# A minibinder against a bacterial acyl-CoA thioesterase

The starting design was a 63-residue minibinder that lay against a bacterial acyl-CoA thioesterase, mainly through its first helix and second strand.

Target sequence: MKRSVKFSKVNRKNALPGRSVRASRTEMIEVALPEDANPLGNILGGRVMHLIDIAGAIATHRHCHRQAVTASVDHLDFLNPIRVGELIVLESQVNRAFTTSIEVGVEVFSENFITGERKHTTTAFLTFVAIDQSGNPSLVPPLIPKTHEERRRYREAGERRKARIAARAKRTN

Starting binder: MTRYRIEFENFIDAFLVFEVLEEYPSWDVEWLGKTILVSVPDSDAAKVRELVERDATEIRRIS

In silico complex, binder last:
């Protein structure tokens, strides 16, 4: 029998040291290339989603130093197109650590290569599950939010998780 | 106490159900790969089946 992850409300001892939000903070910058664009010069949403997953995975790894799998991506909207020749800037950090899962926020901007002007494209929230070398779930370090903004992100991540769980419970009826 | 062994087709299905079961503070939930073990008060036994039956490949009461 392989080792299981056991969590009891009476015995909630996670001995892992807590980690700061800053420890996970990641910036990725890519050049928007013609091969990733439609014929009108707008970068394909699928390419942006791929970069979002990478940026999220890096933040997750920096937090827990474990392999992880992407468990879900919340609904997102692309607010502005990204054009060939612009920079794609992705900023990610852990918003909240749960038991074996982590929510990461990824903000995406386009940056004009000439002027440096940035436009916000989307914000994505992804849930990753930490795994050990045997492919079993692994405990994650707790997050220690310090600033007002970090505490807001922490609270809102909990709200998003509750909403996902509530939606799933309805579907099993 | 009622204890179930619940099997899933894949890891993600197990995770999604694990998140649901974790919302019940009196339930003792263990997760290993594609398997969840959950212990609940006897009065909650039917609730466990309701929450997991659509996603599980097997549900077995083991105590």
């Amino acid at each position: 029998m392989k080792r299981s992850v056991k969590f009891s409300k009476v015995n909630r001892k996670n001995a892992l040291p807590g980690r700061s939000v800053r420890a996970s903070r990641t910036e990725m910058i890519e050049v928007a290339l013609p091969e990733d664009a439609n014929p009108l010069g707008n970068i394909l949403g699928g390419r942006v989603m791929h970069l979002i997953d990478i940026a999220g995975a890096i933040a997750t790894h920096r937090h827990c130093h474990r392999q992880a799998v992407t468990a879900s991506v919340d609904h997102l909207d692309f607010l502005n197109p990204i054009r060939v020749g612009e920079l794609i800037v992705l900023e990610s950090q852990v918003n909240r650590a749960f038991t074996t899962s982590i929510e990461v926020g990824v903000e995406v901007f386009s940056e004009n290569f000439i002027t440096g002007e940035r436009k916000h494209t989307t914000t994505a929230f992804l849930t990753f599950v930490a795994i050990d070398q045997s492919g079993n779930p692994s405990l994650v370090p707790p997050l220690i939010p310090k600033t007002h903004e970090e505490r807001r992100r922490y609270r809102e991540a909990g709200e998003r998780r509750k909403a996902r769980i509530a939606a799933r419970a309805k579907r099993t009826n | 106490m009622t204890r179930y062994r619940i099997e899933f087709e894949n890891f993600i299905d197990a995770f999604l159900v694990f998140e649901v079961l974790e919302e019940y503070p009196s339930w003792d939930v263990e997760w290993l790969g594609k398997t969840i073990l959950v212990s609940v008060p006897d009065s909650d036994a039917a609730k466990v089946r309701e929450l997991v039956e659509r996603d599980a490949t097997e549900i077995r009461r083991i105590s």

On helix 1, the binder's F11, I12 and F15 covered a largely nonpolar patch of the target's sheet, including V69, A71 and V129. Farther along, its E19, E22 and E23 formed salt bridges with R161 on a target helix. Strand 2 made backbone hydrogen bonds to the target's V5 and F7, and helix 2 reached target R168 and T172.

All structures and effects described here came from modelling, and none was checked by experiment. Each variant was compared with the template, meaning the best design up to that point. Mutations always refer to the binder.

## Strand 2 and the ends of helix 1

W31→Y + D55→K was predicted to weaken binding. The binder's W31 had touched target V129 and P137 and made a backbone hydrogen bond to V5, whereas tyrosine kept only P137. Lysine lost the aspartate's salt bridge to target R168, which paired with the binder's E19 instead. The smaller ring or the positive charge near an arginine could have been responsible, but the two were not separated.

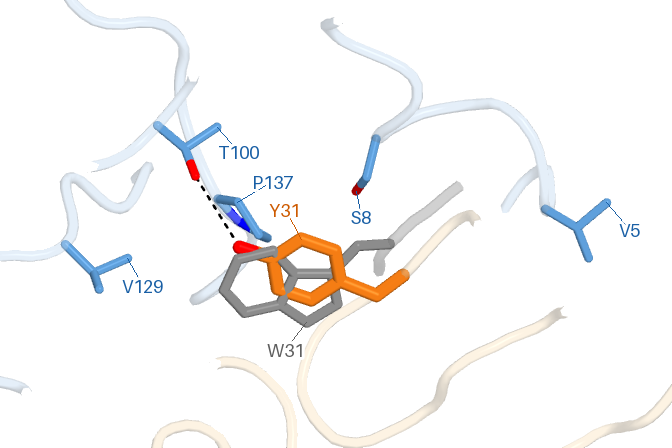
W31→Y near target V5, V129 and P137, with the old side chain in gray, the new one in orange and target residues in blue. Dashes in these pictures mark polar contacts in a single prediction; the text counts only contacts that most of the models share.

I12→T was predicted to diminish binding as well. Isoleucine had rested against target A71, while threonine only grazed T70 and A71. A smaller, more polar side chain probably covered this part of the sheet less well.

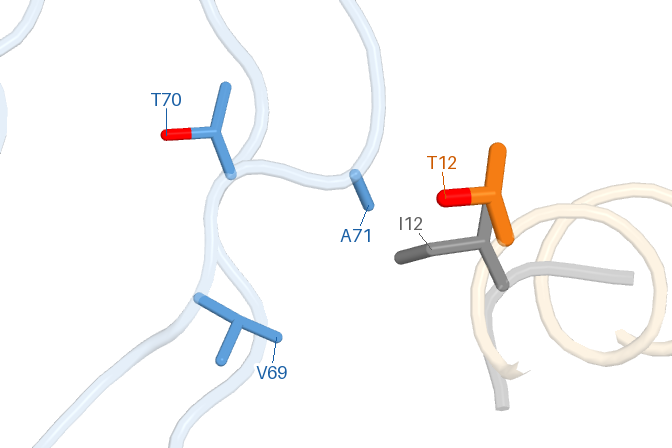
I12→T beside target V69, T70 and A71.

V20→M was predicted to boost binding, and the variant became the template. Valine had scarcely reached the target helix, but methionine lay against its I165, R168 and A169. The longer, flexible side chain apparently bridged the gap to a nonpolar surface, to which an arginine's aliphatic stem can contribute.

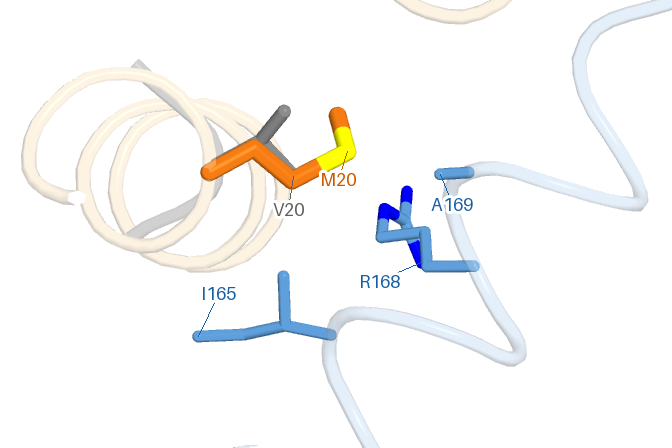
V20→M with target I165, R168 and A169.

## The acidic residues facing the target's arginines

E19→A + D55→N was predicted to be strongly deleterious. In the template, the binder's E19 paired with target R161 and touched I165, while its D55 paired with target R168 and R171. With both charges removed, the binder could not be placed reliably, so no new contacts could be read.

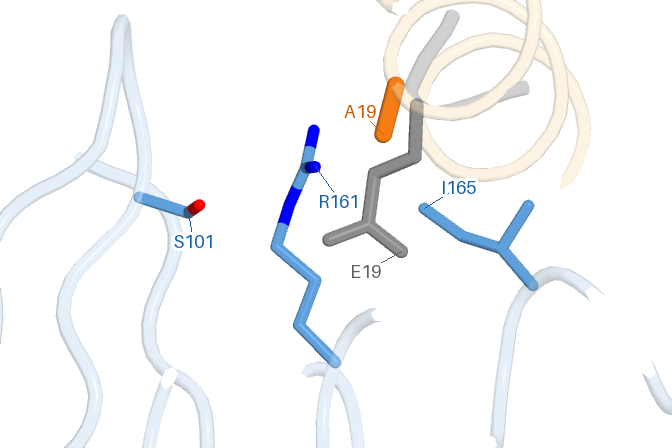
E19→A near target S101, R161 and I165, with the variant superposed on the template's pose.

On its own, D55→N was predicted to be neutral and was not kept. Asparagine made no lasting contact with the target, but the binder's E19 gained a salt bridge to target R168, perhaps compensating. This pointed to E19→A as the main cause of the previous loss, although removing both acids may have compounded the effect.

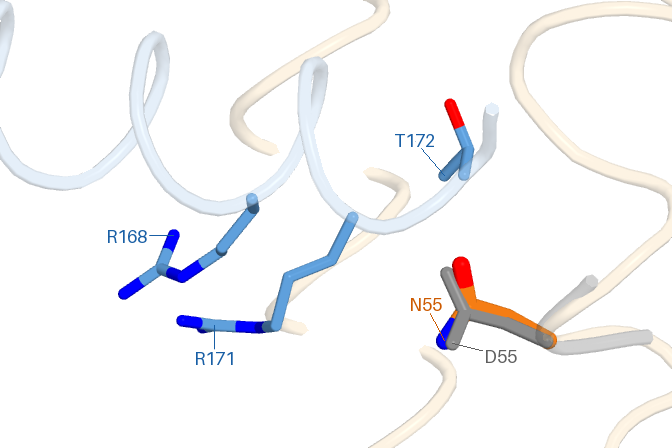
D55→N near target R168, R171 and T172.

## The nonpolar face of helix 1 and its neighbors

F11→L was predicted to weaken binding. The phenyl ring had sat among target V69, V129, I131 and P137, whereas leucine only brushed V69, I131 and G135. The binder's F18 also lost touch with target T99. Leucine is hydrophobic too, so the missing property was probably the ring's size and shape.

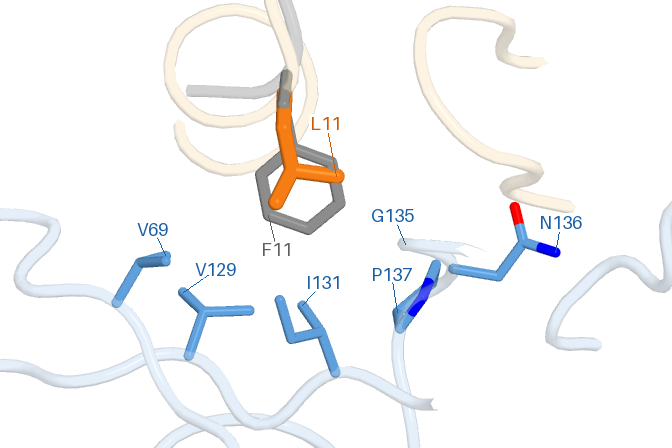
F11→L among target V69, V129, I131 and P137.

For I12→L + L16→I, the predicted effect was neutral, and the template stayed. Position 12 still met target A71 and position 16 still met target R168, while the binder's R54 gained a hydrogen bond to that arginine's backbone. Unlike the earlier threonine, these swaps preserved size and hydrophobicity, which may explain the tolerance.

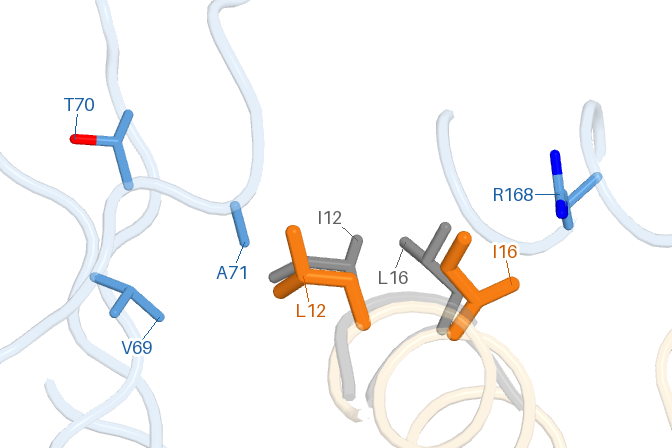
I12→L + L16→I with target V69, T70, A71 and R168.

L16→G + W31→Q was also predicted to leave binding about the same, and was set aside. Glycine gave up most of the contact with target R168. Glutamine retained target P137 but lost the tryptophan's contacts with F7, T100 and V129. The pose shifted, breaking the backbone bond from binder V29 to target F7 and bringing binder R54 against target N173. The contacts did not explain why so much loss was tolerated, but tryptophan did not appear indispensable.

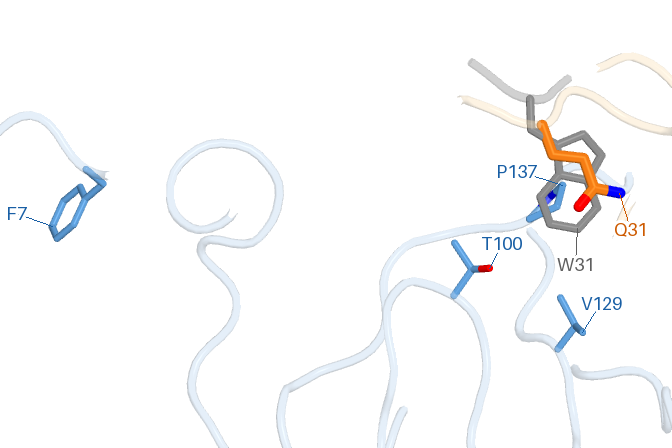
W31→Q near target F7, T100, V129 and P137.

## Helix 2 and the sheet beneath helix 1

L16→H + R54→L was predicted to strengthen binding, and both mutations were carried into the new template. Histidine kept the contact with target R168 and also reached A71. The binder's R54 had hydrogen-bonded to the backbone of target R171, but at the price of bringing like charges together. Leucine gave up that bond and lay along target R171, T172 and N173. Relief of repulsion and wider coverage by histidine were both plausible causes, and neither mutation was tried alone.

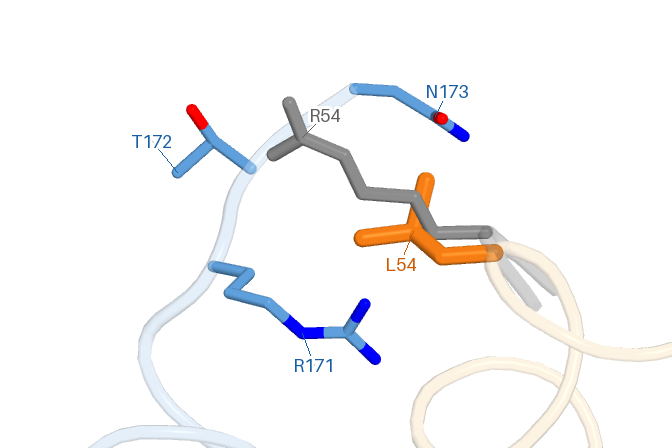
R54→L against target R171, T172 and N173.

K47→R + E50→Q was predicted to be neutral and was not adopted. Neither original residue had held a persistent contact with the target. Arginine just reached target A169 and glutamine stayed clear, so these helix 2 positions seemed peripheral.

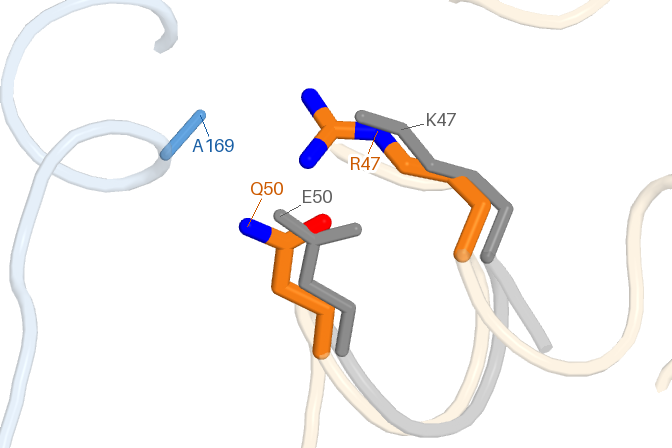
K47→R + E50→Q with target A169.

E53→R likewise had a neutral predicted effect, leaving the template in place. Glutamate had hydrogen-bonded to target N173, while arginine only skimmed T172 and N173. The binder's E30 also came away from target K6. A bond to the very end of the target chain, which may well be mobile, was probably worth little.

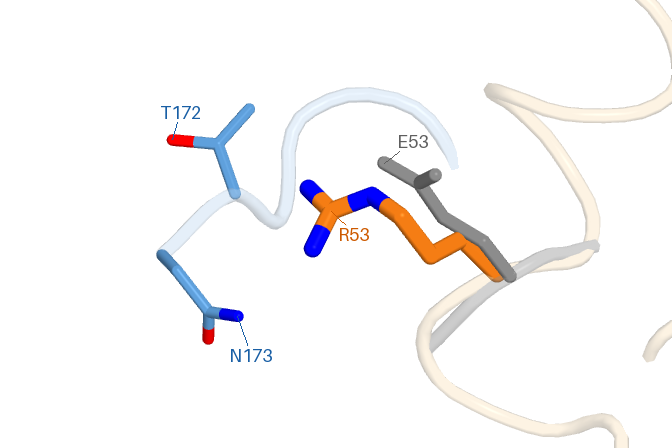
E53→R beside target T172 and N173.

F11→L, repeated on the current template, was again predicted to diminish binding. Phenylalanine's close fit with target V69, V129, I131, N136 and P137 gave way to glancing contacts. Seeing this in both backgrounds supported the inference that the site needed the bulk of the ring.

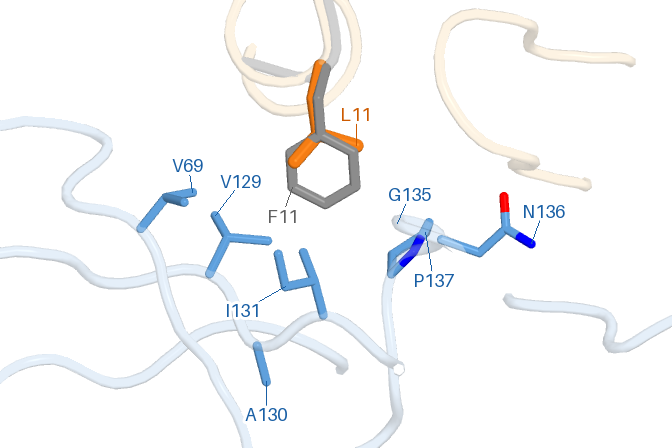
F11→L surrounded by target V69, V129, I131, N136 and P137.

## The target's N-terminal segment and the polar rim

E30→F was predicted to be deleterious. The strand 2 glutamate had hydrogen-bonded to target S4 and lain against K6, whereas phenylalanine met S8 in a shifted pose. The binder's L37 and S39 now touched target F7, but its F18 lost that contact and its H16 left target A71. An aromatic ring seemed ill suited to this polar stretch, and the disturbance extended to helix 1.

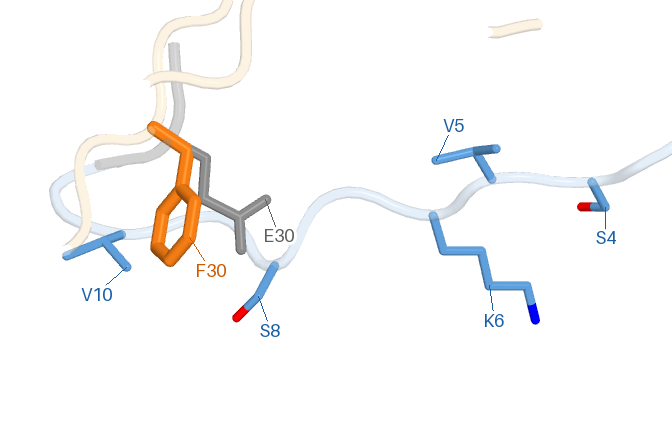
E30→F along target S4, V5, K6 and S8.

R3→T + E53→R was predicted to make little difference to binding and was not retained. Binder position 3, on strand 1, stayed off the target with either side chain. Position 53 again lost its hydrogen bond to target N173, consistent with that bond being dispensable.

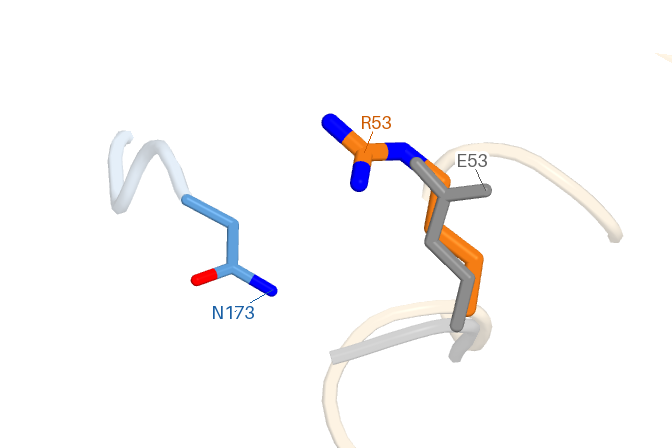
E53→R next to target N173.

E22→L + D28→N was predicted to weaken binding. The binder's E22 had made a salt bridge to target R161, a hydrogen bond to T99 and a backbone hydrogen bond to K9. Leucine was left with a faint touch on T99, and the binder's F18 and L54 lost contact with target T99 and N173, respectively. Position 28 only grazed target S8 before and after, making the loss of E22 the likelier cause, though it was not isolated.

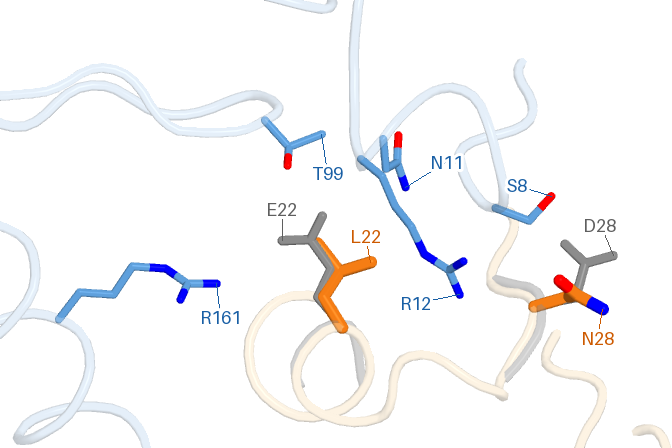
E22→L + D28→N near target S8, T99 and R161.

E23→D + L32→I was predicted to be neutral, so the template stood. Aspartate kept the salt bridge to target R161 but lost the glutamate's contact with I165, and position 32 traded target S4 for K6. At position 23, charge appeared to matter more than length.

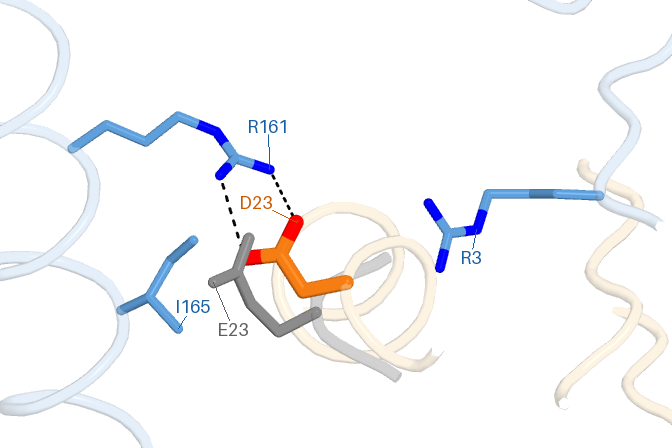
E23→D with target R3, R161 and I165.

## What the target asks of a binder

The best design carried L16→H + V20→M + R54→L. It was predicted to bind far more strongly than the starting design, with a confidently modelled interface.

Final binder: MTRYRIEFENFIDAFHVFEMLEEYPSWDVEWLGKTILVSVPDSDAAKVRELVELDATEIRRIS

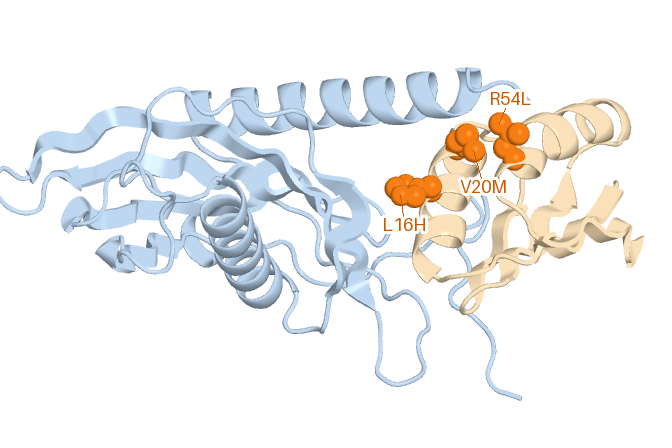
The final complex, with the target in pale blue, the binder in pale orange and the side chains that differ from the start as orange spheres.

The predictions favored nonpolar coverage of the target's sheet by helix 1: phenylalanine rather than leucine at binder position 11, and isoleucine or leucine rather than threonine at 12. The binder's F15 shared this patch but was never varied. At position 20, methionine's reach to the target helix was preferred over valine.

They also favored keeping the acids at binder positions 19, 22 and 23 around target R161, though this evidence came from combined mutations. Histidine at 16 and leucine at 54 were favored as a pair, and polar glutamate was preferred at 30, beside target S4 and K6. Binder positions 3, 47, 50 and 53 tolerated the changes tried, as did 55 with asparagine, while the evidence at 31 was mixed.

The changes to avoid, on these predictions, were shrinking the nonpolar side chains at 11 and 12, stripping acids from around R161, and placing a bulky aromatic at 30.